Q: The target is bacterial elongation factor P: MATTSDISRGAFIRLNGELGVVMEYEHVTPNKTRAMYHVKLRNIRTGKIIEHRYRSGETVDMERVETKELQYIYKEGDALVCMDTTTYEQTMIDGSLVGDTLKFVKEEMLISVGFDSDENPIFAEAPTFVELEITYTEPGLKGDTATNTLKPATLETGAEIRIPLFVDTGEIVRIDTRTGEYVERVKK

The starting design is a 93-residue minibinder: GEELLRALAEAFDRLMADPTEQNIRAFFSASVAVAQGPEDPDLAKELIELYLAIRRGTLRGGGRISRRDARRFRRRYRRLLRALRRQFRRLAQ

Co-folded model of the target and the binder:
Amino acid sequence: MATTSDISRGAFIRLNGELGVVMEYEHVTPNKTRAMYHVKLRNIRTGKIIEHRYRSGETVDMERVETKELQYIYKEGDALVCMDTTTYEQTMIDGSLVGDTLKFVKEEMLISVGFDSDENPIFAEAPTFVELEITYTEPGLKGDTATNTLKPATLETGAEIRIPLFVDTGEIVRIDTRTGEYVERVKK
Amino acid sequence: GEELLRALAEAFDRLMADPTEQNIRAFFSASVAVAQGPEDPDLAKELIELYLAIRRGTLRGGGRISRRDARRFRRRYRRLLRALRRQFRRLAQ
Repeated sequence: MATTSDISRGAFIRLNGELGVVMEYEHVTPNKTRAMYHVKLRNIRTGKIIEHRYRSGETVDMERVETKELQYIYKEGDALVCMDTTTYEQTMIDGSLVGDTLKFVKEEMLISVGFDSDENPIFAEAPTFVELEITYTEPGLKGDTATNTLKPATLETGAEIRIPLFVDTGEIVRIDTRTGEYVERVKK
Repeated sequence: GEELLRALAEAFDRLMADPTEQNIRAFFSASVAVAQGPEDPDLAKELIELYLAIRRGTLRGGGRISRRDARRFRRRYRRLLRALRRQFRRLAQ
């Protein structure tokens, strides 16, 4: 039975039937009142961040979530066929669990998948940073000094991002999948 | 043991003769079955890496395997199969 003393960043808490992950928490002692835990939760289904307060010592409905990194092998319909690299067990992950970051995922990448206590996959995440080749972008103009100007580029996955003018087709770039933004060129 | 390696060899031969998605997936399934068997983790990893290399090669080749890649894959496979056979024989003793 979990209580507020068990709250930590990354813990999974069920609140009002919804599962959320603790992003931040703060133990607060307001003047002349009982101590409280102020918790910021991100709903794993919707991504919405909510704030909730527990009385110190209150029972917390913590969920046991097992997160595994699985290797994406190939796509079958809208599902990703993924494999545990140590047991070689296969799991089919609906692309919808990956969400908008699916466009940055290519075969062989490790996908983080969360399983509930019934061993059902309940969320999946692309790696925070990925390295992908640019398959098309227009060359920059010689002498171009625009430092704030970005141009569209197509990645090997088919996704489109915006990149600095000095980056060319054939280069590998690091992308933050949470923002969809170019981070840096990757040395070959 | 010998049944898993026989299935692997048949799947590899079909894949190399005709690299359809069906044959690529059949080789993956046979590879996983061998990888899950009596364990040498290094050999299992090498087998899965061979599958991944073949998969990449067929995607880049538009569903075909070049003669150069076919020679590389067959050579790598034969070496790996010999090691796998030695491992299964030791476990049977």

Where do they meet?

A: Binder helices 2 and 3 lie against target strands and adjoining loops. The binder's Val32, Ala35, Gln36, Ala44 and Ile48 surround target Tyr88, while its Arg25, Phe28 and Tyr51 cover the area around target Ile73 and Tyr74. Its Leu52, Arg55 and Arg56 face an acidic pair on the target, Glu107 and Glu108. All structures here are models, and the binding effects estimated from them have not been tested experimentally.

Q: What does Leu59→Asn do, in binder helix 3?

A: It is predicted to be neutral. Leucine only grazes target Glu107, whereas asparagine hydrogen-bonds to it. Meanwhile, binder Gln36 loses its hydrogen bond to the backbone of target Tyr88, which may offset the gain. The starting design remains the running best.

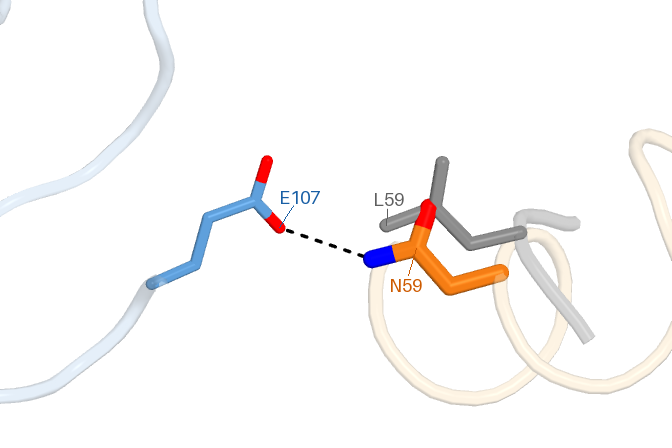
Leu59→Asn beside target Glu107, with the old side chain in gray, the new one in orange and target residues in blue. The close-ups each come from a single predicted structure, whose polar contacts are dashed; the text counts only contacts that most of the models share.

Q: And Ala44→Ser/Arg55→Met, both in helix 3?

A: Predicted affinity decreases sharply, and the pair is dropped. Ala44 rests against target Tyr88 and Arg55 forms a salt bridge with target Glu107, but the variant cannot be placed reliably. A hydroxyl in a nonpolar contact could be costly, as could losing the positive charge; this step cannot separate the two.

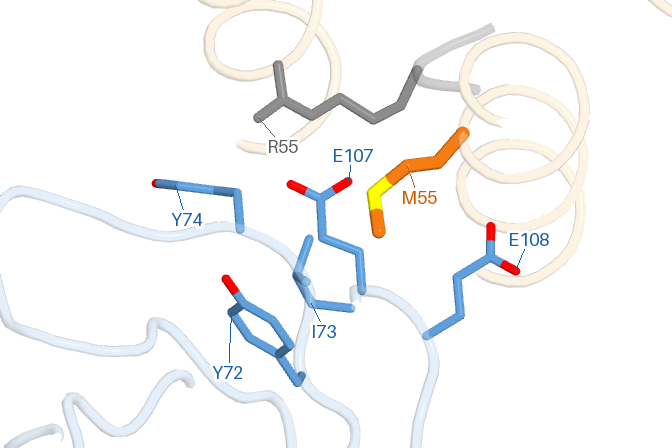
Arg55→Met with target Tyr72, Ile73, Tyr74, Glu107 and Glu108.

Q: What about Ala35→Arg, in helix 2?

A: It is predicted to impair binding severely, so alanine stays. Its methyl group sits against target Tyr88, and with arginine no dependable binding arrangement emerges. There is probably too little room for a long, charged side chain.

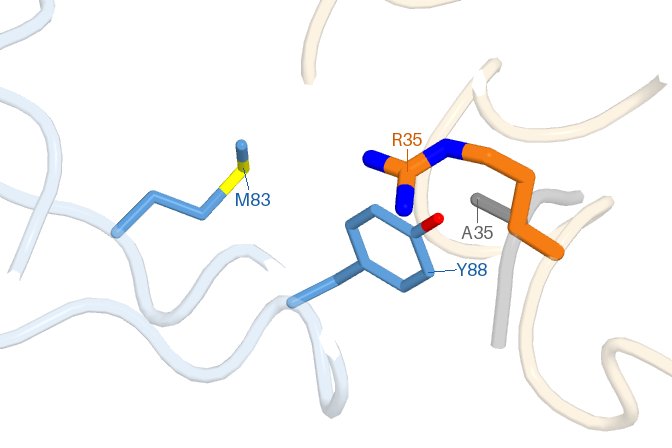
Ala35→Arg laid onto the earlier design's pose, with target Met83 and Tyr88.

Q: How does Leu59→Lys fare?

A: It is predicted to improve binding and becomes the running best. A glancing contact with target Glu107 turns into a salt bridge. Since asparagine's hydrogen bond brings no net gain, the positive charge seems to be what helps.

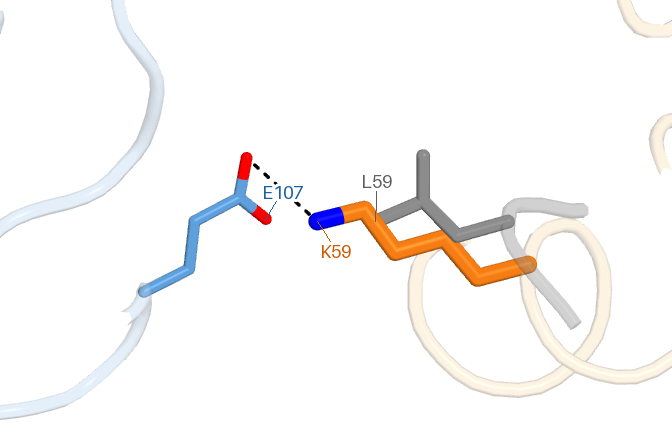
Leu59→Lys beside target Glu107.

Q: What happens with Val32→Ala/Asp40→His?

A: Predicted affinity increases, and both mutations join Lys59 in the running best. In helix 2, Val32 leans on target Tyr88, while alanine only brushes Tyr88 and Gln90. Binder Ile48 gains contact with target Met83, so the smaller residue may let the helices settle closer. Position 40, in a loop, makes no lasting target contact as either residue, though neither mutation can be credited alone.

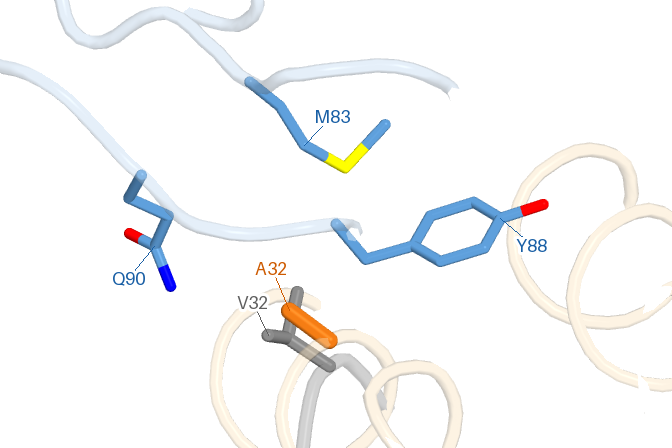
Val32→Ala with target Met83, Tyr88 and Gln90.

Q: And Arg55→Trp?

A: It is expected to reduce affinity greatly, so arginine is retained. Arginine both lies against target Glu107 and forms a salt bridge with it. Tryptophan keeps the contact but cannot pair with the charge, which suggests that bulk is no substitute here.

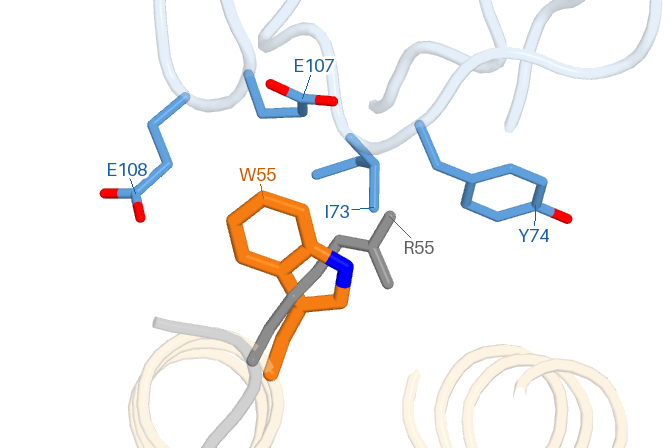
Arg55→Trp with target Ile73, Tyr74, Glu107 and Glu108.

Q: What comes of Ala32→Phe/Ile48→Phe?

A: This step is predicted to be strongly deleterious and is not carried forward. Beforehand, Ala32 skims target Tyr88 and Gln90, and Ile48 in helix 3 fits against target Met83 and Tyr88. Afterward, the modelled placement is uncertain. Two added rings may overcrowd the space around Tyr88, although either might be responsible alone.

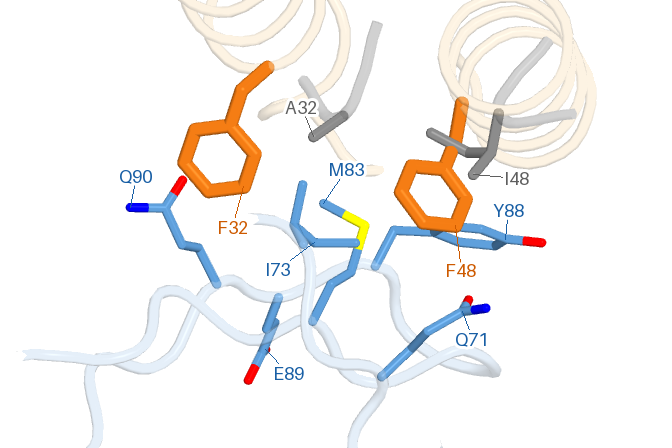
Ala32→Phe/Ile48→Phe with target residues including Met83, Tyr88 and Gln90.

Q: How about Leu52→Tyr/Arg55→Lys, in helix 3?

A: Predicted affinity decreases steeply, leaving the running best unchanged. Tyrosine keeps leucine's contact with target Glu108 and adds packing and a hydrogen bond with target Gln71, while Lys55 still pairs with target Glu107. However, binder Lys59 loses its salt bridge to Glu107, and binder Arg56 stops packing against Glu108. These losses may outweigh the gains, but cannot be assigned to either mutation.

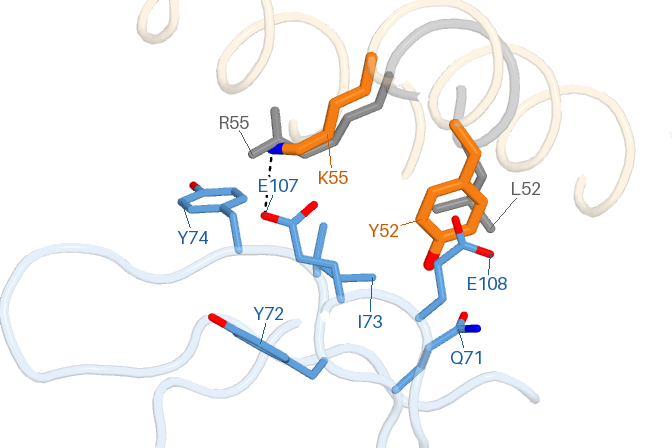
Leu52→Tyr/Arg55→Lys with target residues including Gln71, Glu107 and Glu108.

Q: What does Phe28→Ser do, in helix 2?

A: It is predicted to impair binding greatly and is discarded. The phenylalanine ring spans target Ile73, Tyr74, Met83 and Gln90, whereas the serine variant yields no trustworthy complex. A small polar side chain presumably cannot cover this largely hydrophobic patch.

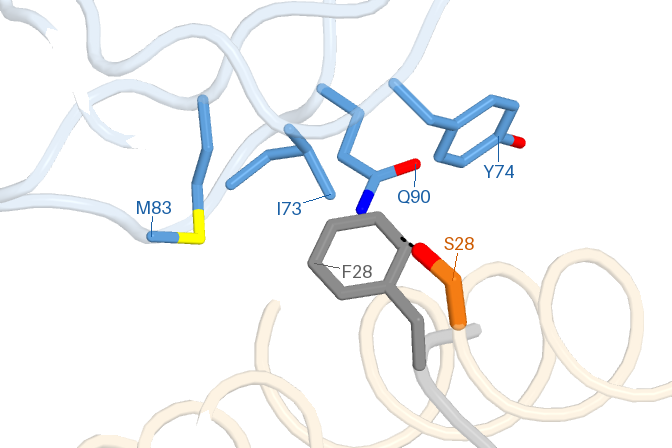
Phe28→Ser with target Ile73, Tyr74, Met83 and Gln90.

Q: And Lys59→Tyr?

A: It is expected to reduce affinity sharply, so lysine stays. Tyrosine cannot form the salt bridge with target Glu107, and the binder's position becomes uncertain. Charge is unlikely to be the whole explanation, because uncharged leucine and asparagine both allow a modelled complex. The bulky ring may also fit poorly.

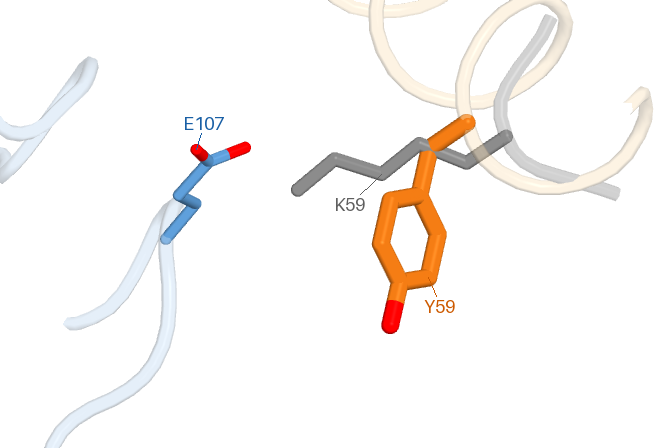
Lys59→Tyr beside target Glu107.

Q: What is the effect of Ala44→Tyr?

A: It is predicted to be highly deleterious and is set aside. Alanine lies directly against target Tyr88, and with tyrosine there is no reliable model of the interface. As at binder position 35, the space appears too tight for a large residue.

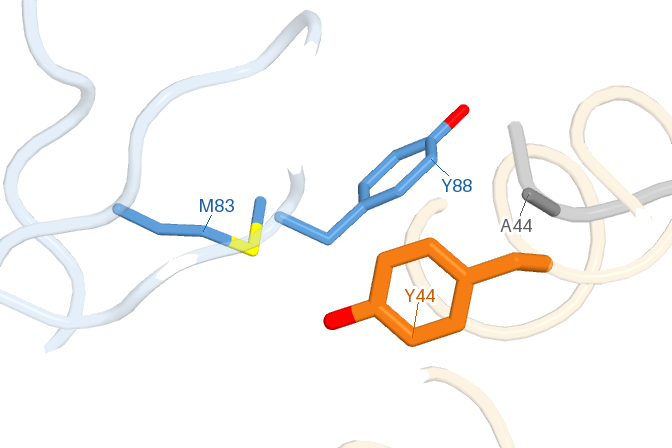
Ala44→Tyr with target Met83 and Tyr88.

Q: How does Leu52→Phe compare?

A: It is expected to enhance affinity and enters the running best. Leucine contacts target Glu108, while phenylalanine also reaches target Gln71 and Ile73. Binder Phe28 loses contact with target Tyr74, and binder Arg55 loses its packing against target Glu107 but keeps the salt bridge. The wider coverage apparently outweighs those costs. A ring evidently fits here, so the trouble with Leu52→Tyr/Arg55→Lys may lie in the hydroxyl, the lysine or their combination.

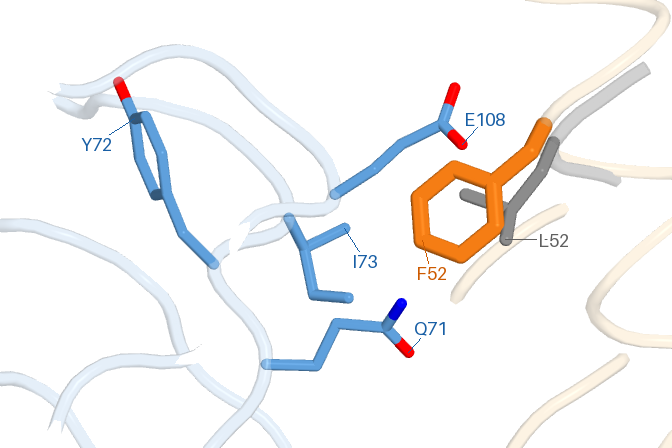
Leu52→Phe with target Gln71, Tyr72, Ile73 and Glu108.

Q: What about Gln36→Lys, in helix 2?

A: Predicted affinity is essentially unchanged, and glutamine stays. Both residues rest on target Tyr88, but lysine exchanges the hydrogen bond to its backbone for a salt bridge with target Glu89. The trade appears roughly even.

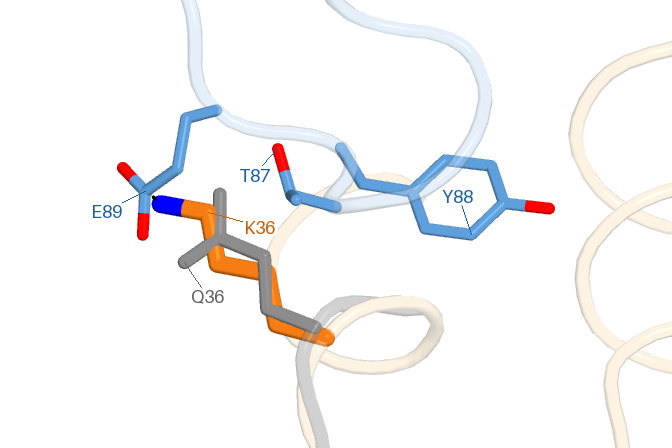
Gln36→Lys with target Thr87, Tyr88 and Glu89.

Q: And Ile48→Gly?

A: It is predicted to impair binding severely and is not kept. Isoleucine fills the space against target Met83 and Tyr88, while glycine makes no consistent contact. Binder Arg55 regains packing with target Glu107, but binder Arg56 loses its packing with target Glu108. Glycine probably leaves a cavity and may also destabilize helix 3.

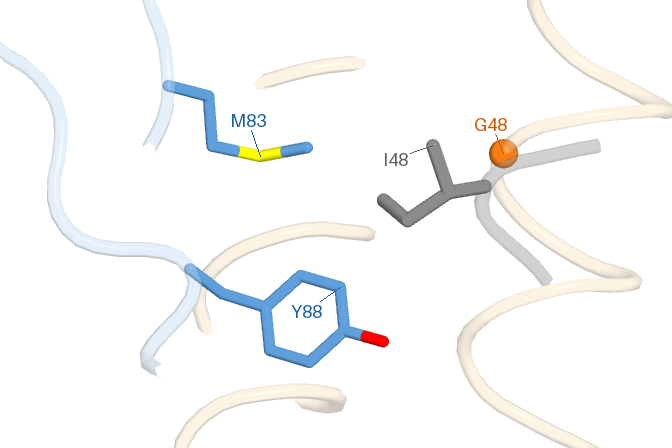
Ile48→Gly with target Met83 and Tyr88.

Q: What does Glu49→Asp do, one residue further along?

A: It is predicted to be neutral, so the running best stands. Neither side chain engages the target steadily, and the charge is conserved, which probably explains why shortening it matters little.

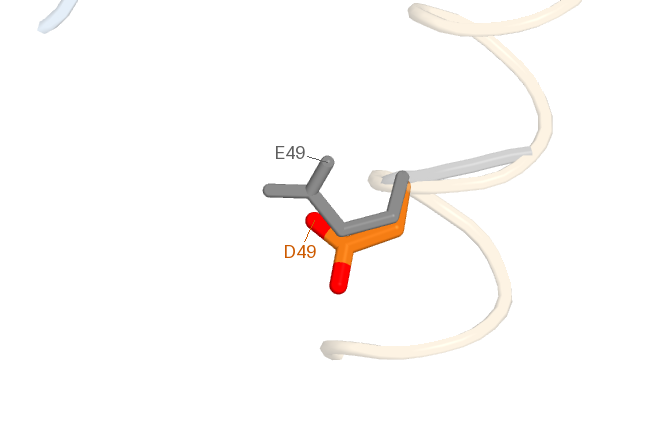
Glu49→Asp, with no target residue close enough to be drawn.

Q: Which design is best overall?

A: The one carrying Val32→Ala/Asp40→His/Leu52→Phe/Leu59→Lys. Its predicted binding is far better than the starting design's, and its interface is modelled with confidence.

Its sequence is: GEELLRALAEAFDRLMADPTEQNIRAFFSASAAVAQGPEHPDLAKELIELYFAIRRGTKRGGGRISRRDARRFRRRYRRLLRALRRQFRRLAQ

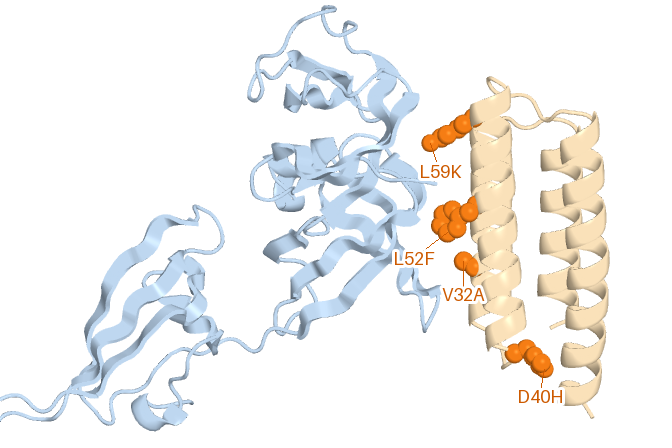
The whole final complex, with the target in pale blue, the binder in pale orange and side chains that differ from the start as orange spheres.

Q: So what does this target want from a binder?

A: The predictions favor a close fit around target Tyr88, with small residues at binder positions 32, 35 and 44 and hydrophobic Ile48 reaching target Met83. The evidence for Ala32 comes only from paired mutations, and position 36 accepts glutamine or lysine. They also favor phenylalanines at binder positions 28 and 52, covering target Ile73 and its surroundings, and positive charge facing target Glu107, from arginine at 55 and lysine at 59. Binder Arg25, Tyr51 and Arg56 complete the interface, though none is varied here.

The models argue against crowding target Tyr88 with large side chains, stripping away binder Phe28 or Ile48, and replacing binder Arg55 or Lys59 with aromatic residues. They also suggest that a new hydrogen bond or salt bridge offers little when it comes at the cost of an existing one.